User: A tyrosine, met by both the first and second helices of a 63-residue minibinder, marks this site on a bacterial DinB-like domain-containing protein.

Target: MGEPYSSEALAEKYLTAVDQFCEAALSVPPDRLDFRTGPDAWSSREIAFHAAEVDQNLGVRLRRLLTEDHPVLAGVNLRGWVDALRPAQLDVALAIDSLRASSAINVALIETLEPADLRRMGRHSEGHDVSVQGLCLYMALHLESHVRQLARVRTAWQRQDLHGTA

Starting binder: MKFDTPEELLRAAVPLAKEWARSKGSDPVDLVAEDVYFVADQRFGVSGSQRERYLAIIDELLR

The predicted pose of the binder on its target:
């Protein structure tokens, strides 16, 4: 039987993921922010705003799990949030500023959690259980996956720059 | 729901992780073993003492 993640380990993993994501997103040249690997794929700009919006949603879920008795956590249309925002009109720095601010408060919150807090439970509207520990872990994993997505998008336009214009 | 082997459990978890990735705006191609392990634990429950073994199996399944 393995040990559960400590609140300190969760906070460190999440903060590291935030830093990695912000670095990756800010490193995208302005003229590549809207590059897409395909017609249905997100650009780096869209990924950055999506990451900021998901962090806001997960932060609310975290607070509901900590303050309510077995809350039902509604699913949200995250693609629809990004589409409604129309991020092509927005400075990507706005997404990064939002993510850094919300995550700083979330890190502070996570660092205070006791083992009993980490075991608090709710239910996703799709029927599966959600613990505080699981949600905090997901907050990091989600950003980590988008760091990999940004890297893949970067590789694609770098390869196009080297080969597609010759 | 019960599985006879870790491989059977993790094989069932892979499509769930891909669905999870799409629902959260991620691309399944970007999944790594830790993501699938998280989903397996969330949906079925897994022993933390077998974490390294499970991750290795998932790496093979994602290959």

How do they meet?

Expert: Every structure and outcome here is predicted by a model, and no binding is measured. Binder W20, K24 and F38 rest against that tyrosine, target Y138, while acidic binder residues pair with target K13, R148 and R152. Each mutant of the binder is compared with the baseline, the best design so far.

User: Is predicted binding worse or better with E34D and Y54F?

Expert: Far worse. E34, in helix 2, forms a salt bridge with target K13 and touches target L141, while Y54, in helix 3, has no steady contact. The mutant cannot be placed reliably. A shorter acid may miss the lysine, but neither mutation is isolated.

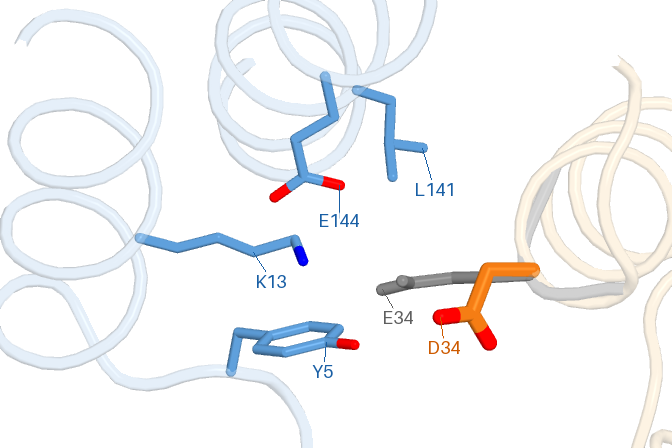
E34D overlaid on the baseline pose, with the old side chain gray, the new one orange, and target Y5, K13, L141 and E144 blue. Throughout, dashed lines are the polar contacts of just the one model drawn; the description keeps to bonds found in a majority of the models.

User: Sort D27I with D35E: stronger binder, weaker binder or no change?

Expert: Much weaker, by prediction. Loop residue D27 pairs with target R152, and D35 in helix 2 with target R148. No dependable pose emerges, perhaps because one salt bridge loses its charge and the other its geometry.

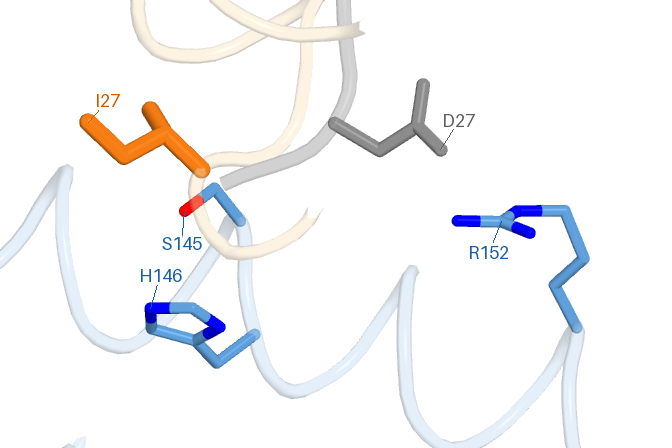
D27I overlaid on the baseline pose, with target S145, H146 and R152.

User: Does the D30Y, G48E mutant retain less affinity than the baseline?

Expert: Yes, far less is predicted. Both are loop positions. D30 bridges to target R152, lies against target Q149 and has a backbone hydrogen bond with target R148, whereas G48 only grazes target G2. The mutant's placement is uncertain, and the missing aspartate is a plausible cause.

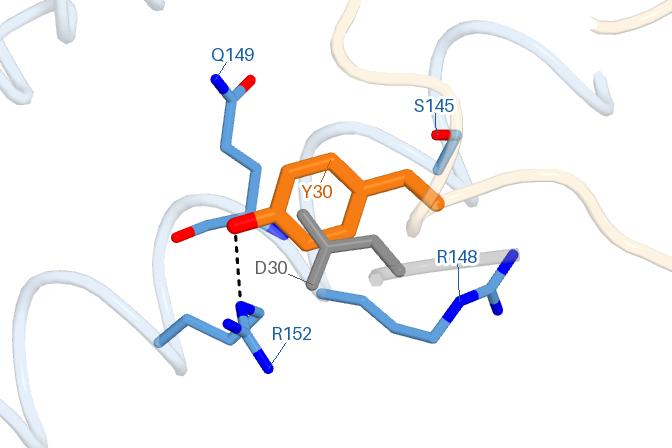
D30Y with target S145, R148, Q149 and R152.

User: Is binding worse or better with K24N?

Expert: Better in the model, so it becomes the baseline. In helix 1, K24 leans on target Y138 and H142, with a backbone hydrogen bond to target H50. Asparagine stays against Y138, adds a hydrogen bond to it and moves the backbone bond to H142. A neutral amide may suit these polar rings better than a long cation.

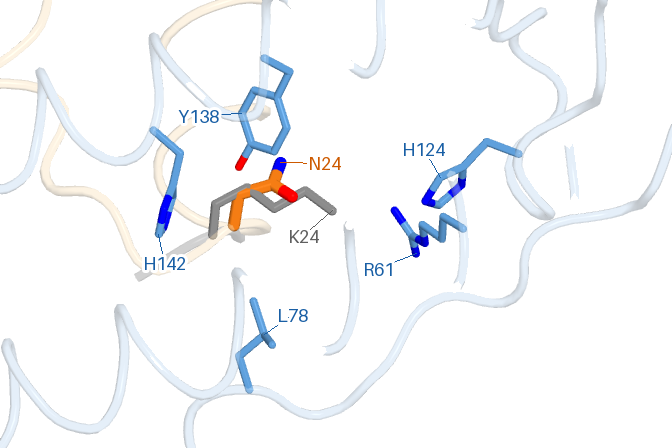
K24N with target R61, L78, H124, Y138 and H142.

User: Where does W20V with D35Q fall: stronger, weaker or unchanged?

Expert: Predicted binding is far weaker. W20 in helix 1 covers target Y138, and D35 pairs with target R148. The mutant finds no convincing position, possibly because it gives up aromatic surface and charge together.

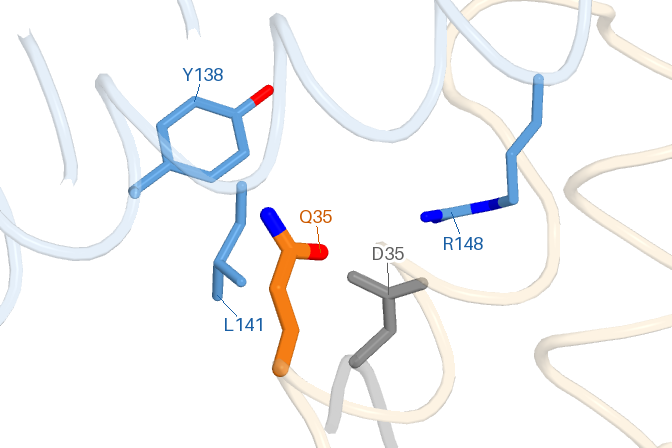
D35Q overlaid on the baseline pose, with target Y138, L141 and R148.

User: Does D27L with R43H retain less affinity?

Expert: Yes, much less is expected. Leucine cannot keep D27's salt bridge to target R152, and histidine shortens R43, which reaches from helix 2 to target H128. Without a trustworthy pose, the blame stays undivided.

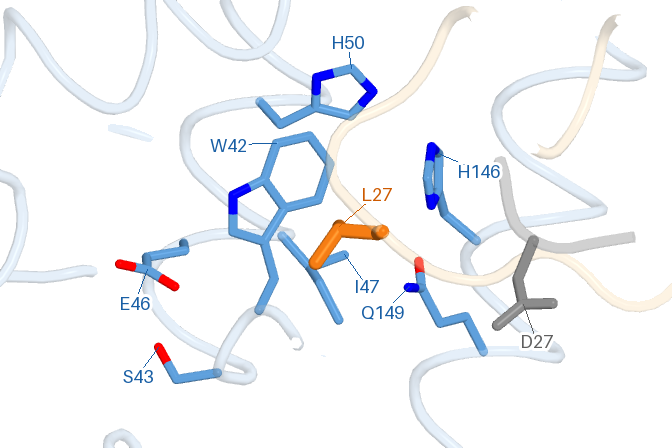
D27L overlaid on the baseline pose, with target W42, H50, H146 and Q149.

User: Worse or better with N24H and V29A?

Expert: Modelled binding is far worse. Histidine trades the bonds to target Y138 and H142 for contacts with target H50, L78, H146 and Q149. In the loop, alanine loses V29's contact with target R152. The binder shifts, separating W20 from target Y138 and breaking D27's salt bridge.

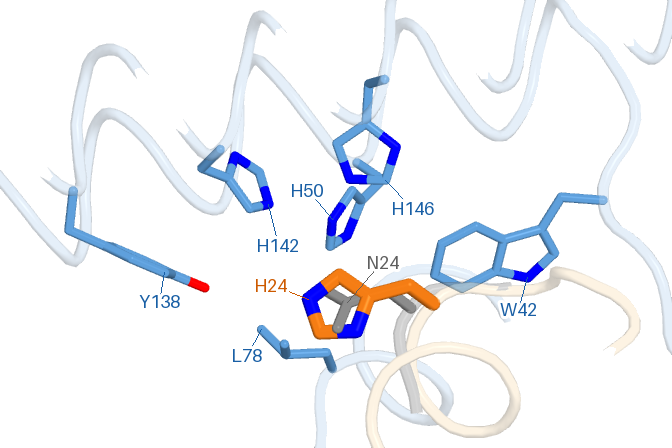
N24H, old binder overlaid on the new pose, with target H50, L78, Y138, H142 and H146.

User: How would you sort S26N with D27E?

Expert: As a stronger predicted binder, and both mutations carry forward. The loop's hydrogen bond from S26 to target S145 gives way to one from N26 to target H146. E27 only brushes target Q149 and R152, where D27 has a salt bridge. Asparagine's longer reach may help, though the two effects are not separated.

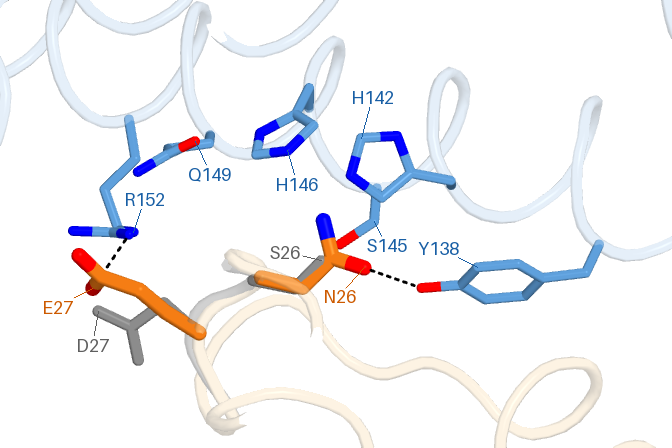
S26N and D27E with target Y138, S145, H146, Q149 and R152.

User: Does G25A with E27L hold less affinity than this baseline?

Expert: Yes, far less by prediction. Loop residue G25 skims target W42, H50 and H146, and E27 also makes only light contact. The mutant has no reliable pose. The loop may need glycine's flexibility, the neighbouring charge, or both.

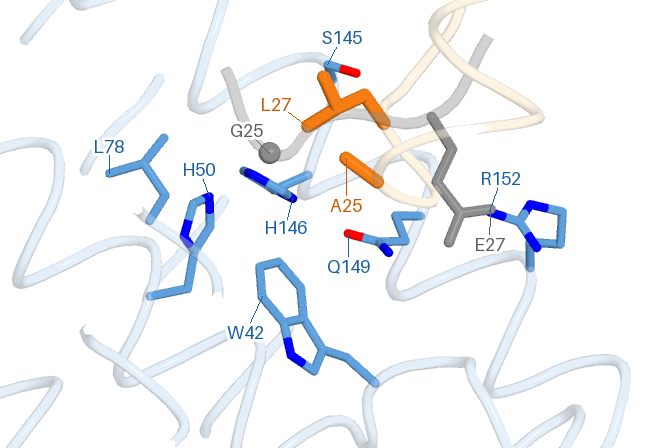
E27L and G25A overlaid on the baseline pose, with target W42, H50, H146, Q149 and R152.

User: Is binding worse or better with S23G and R51K?

Expert: Far worse, as computed. S23's faint contact with target L78 becomes a faint one with target Y138. R51, in helix 3, touches target M1 and hydrogen-bonds to target Y5, but lysine keeps neither, and the binder sits differently. Glycine may also loosen helix 1.

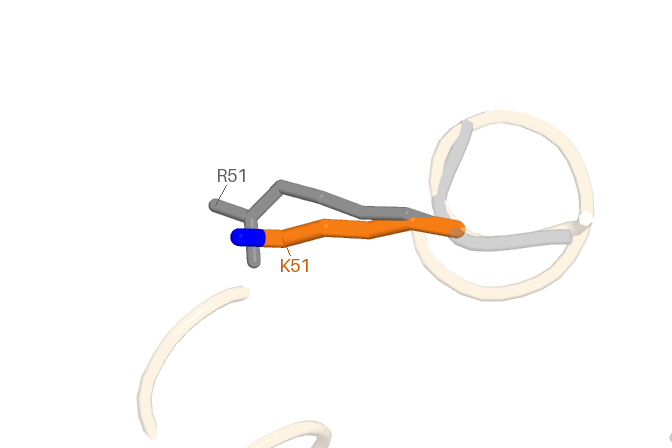
R51K, old binder overlaid on the new pose, with no target residue close enough to draw.

User: Stronger, weaker or no change for P6A with N24Q?

Expert: Stronger in the prediction, and both join the baseline. Position 6, in helix 1, has no steady target contact either way. Q24, like N24, rests on target Y138 and has a backbone hydrogen bond to target H142. These unchanged contacts do not explain the gain.

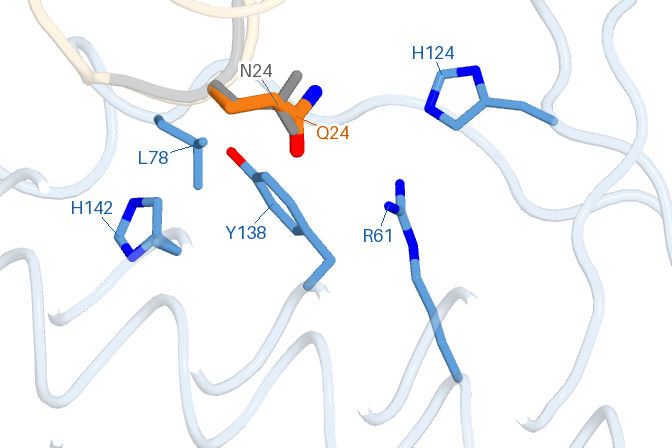
N24Q with target R61, L78, H124, Y138 and H142.

User: Does E27S alone retain less affinity?

Expert: Yes, the predicted loss is large. Glutamate grazes target Q149 and R152, and serine only R152. Next door, binder N26 loses its hydrogen bond to target Y138 and its contact with target S145. The acid may help position the loop despite touching so little.

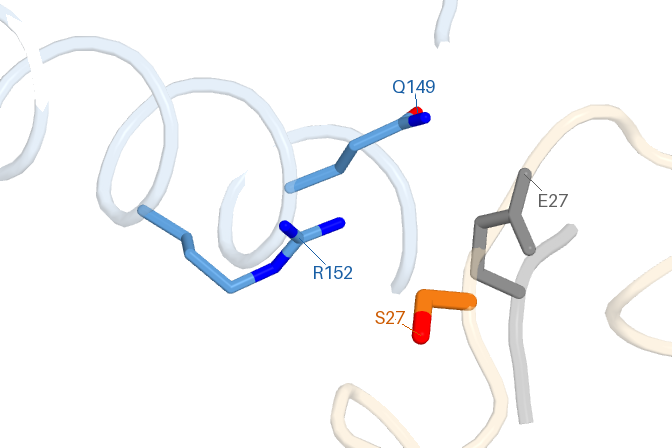
E27S with target Q149 and R152.

User: And E27L alone, worse or better?

Expert: Expected binding is far worse. Leucine leaves target Q149 and R152 for target D40. Binder Q24 comes off target Y138, and W20 off target H128. Both gain hydrogen bonds, which apparently do not compensate. This again suggests a role for negative charge near target R152.

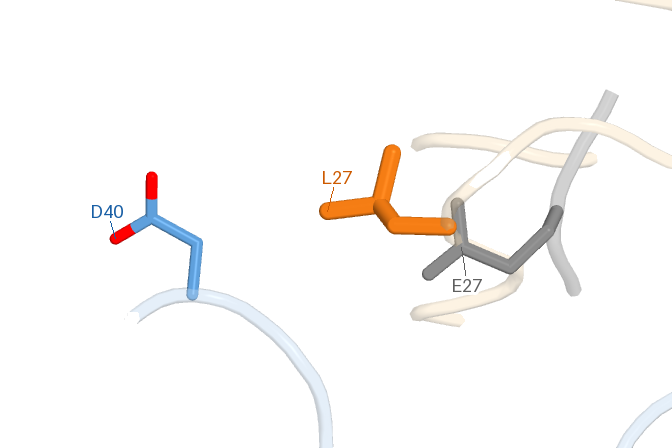
E27L, old binder overlaid on the new pose, with target D40.

User: Which bin takes N26H with D30E: stronger, weaker or unchanged?

Expert: Much weaker, in the model. Histidine drops N26's hydrogen bonds to target Y138 and H146 for one to target R152. E30 keeps the R152 salt bridge but loses target R148 and Q149, and the pose shifts. Keeping the charge is not enough in this pair.

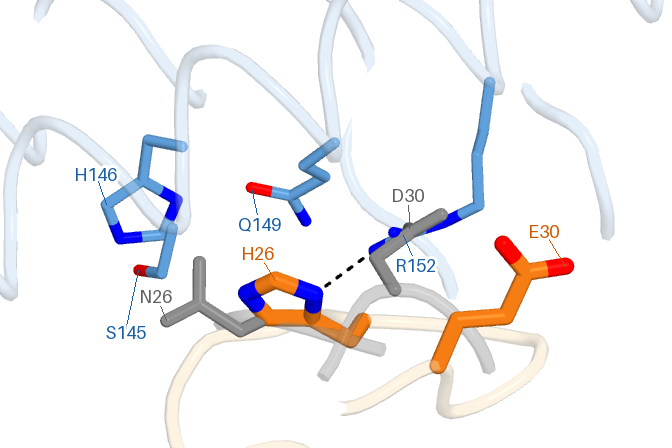
N26H and D30E, old binder overlaid on the new pose, with target S145, H146, Q149 and R152.

User: Does W20R retain less affinity than the baseline?

Expert: Yes, it is predicted to retain less. Tryptophan spans target H124, H128 and Y138, while arginine keeps only Y138. The broad indole probably covers this cluster of rings better than a flexible, charged chain.

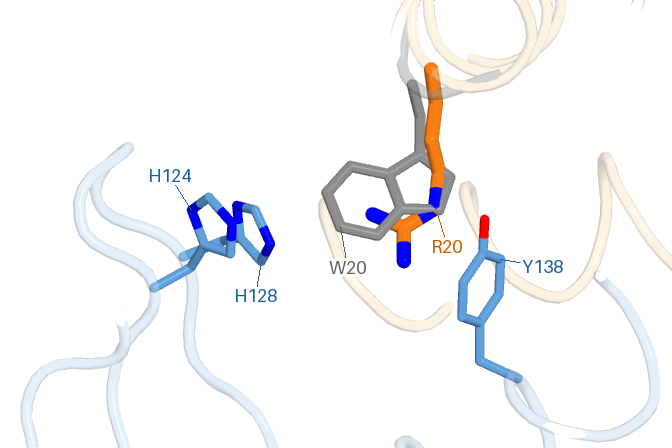
W20R with target H124, H128 and Y138.

User: Is binding worse or better with D30Y by itself?

Expert: Far worse, by prediction. Tyrosine lies against target R152 but loses the salt bridge and the contacts with target R148 and Q149. The binder shifts, taking Q24 off target Y138. This single mutation suggests that the small acid anchors the loop.

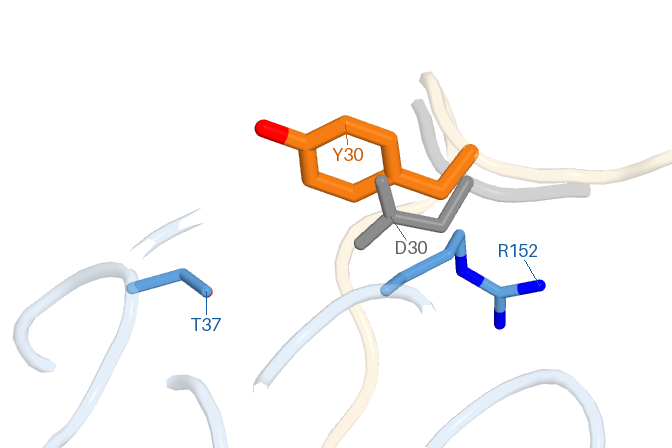
D30Y, old binder overlaid on the new pose, with target T37 and R152.

User: How does N26H with F38N sort?

Expert: As a far weaker predicted binder. N26 hydrogen-bonds to target Y138 and H146, and F38, in helix 2, sits on target G134, L137, Y138 and L141. No clear pose remains. A small amide probably suits that greasy patch poorly, though N26H may contribute.

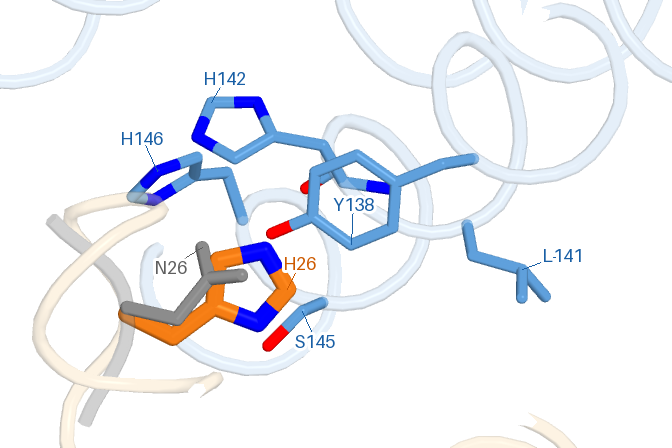
N26H overlaid on the baseline pose, with target Y138, L141, H142, S145 and H146.

User: Does N26E with F38E retain less affinity?

Expert: Yes, far less is expected. Acids replace both the amide beside target H146 and the ring on the target's leucines, and the model cannot settle on a placement. Burying charge is probably costly, but neither mutation is tested alone.

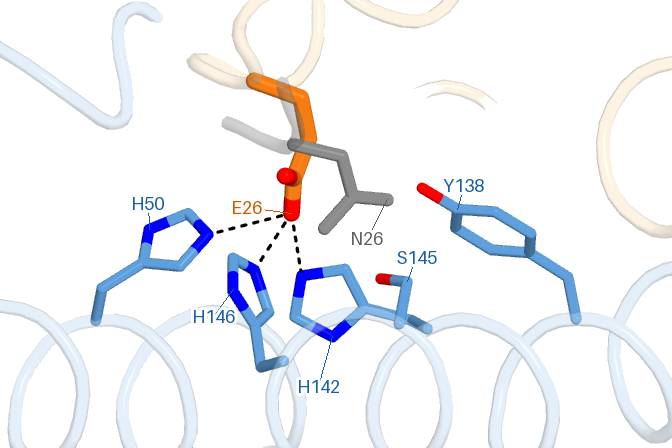
N26E with target H50, Y138, H142, S145 and H146.

User: Which design is best overall?

Expert: The one carrying P6A, K24Q, S26N and D27E. It is predicted to bind far better than the start, with a confidently modelled interface.

Final binder: MKFDTAEELLRAAVPLAKEWARSQGNEPVDLVAEDVYFVADQRFGVSGSQRERYLAIIDELLR

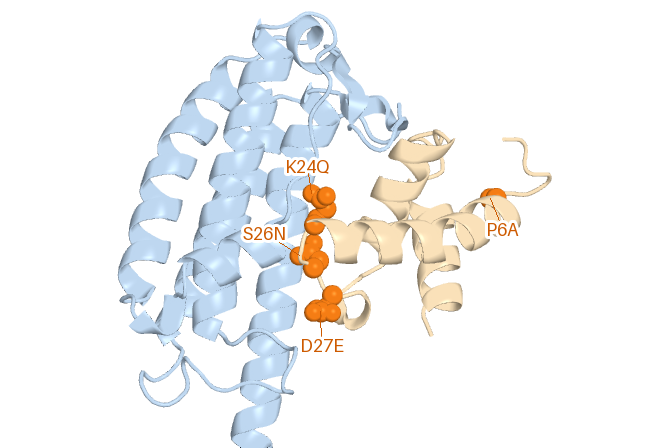
The final complex, target pale blue and binder pale orange, with side chains that differ from the start as orange spheres.

User: What does this target want from a binder?

Expert: The predictions favor aromatic side chains and neutral amides around target Y138. Binder W20 covers the neighbouring histidines, F38 covers the leucine patch, and Q24 and N26 hydrogen-bond to target H142 and H146 respectively. They also favor acids facing the target's positive charges: D30 and E27 near target R152, D35 at target R148, and E34 at target K13.

Single mutations support W20, E27 and D30, while the other preferences rest mostly on paired changes. Avoid removing the acids at 27 and 30 or making the aromatic positions polar, and be wary of replacing G25 or R51. Even changing an acid's length needs care, since D27E comes with a predicted gain, but D30E, E34D and D35E each accompany a large loss.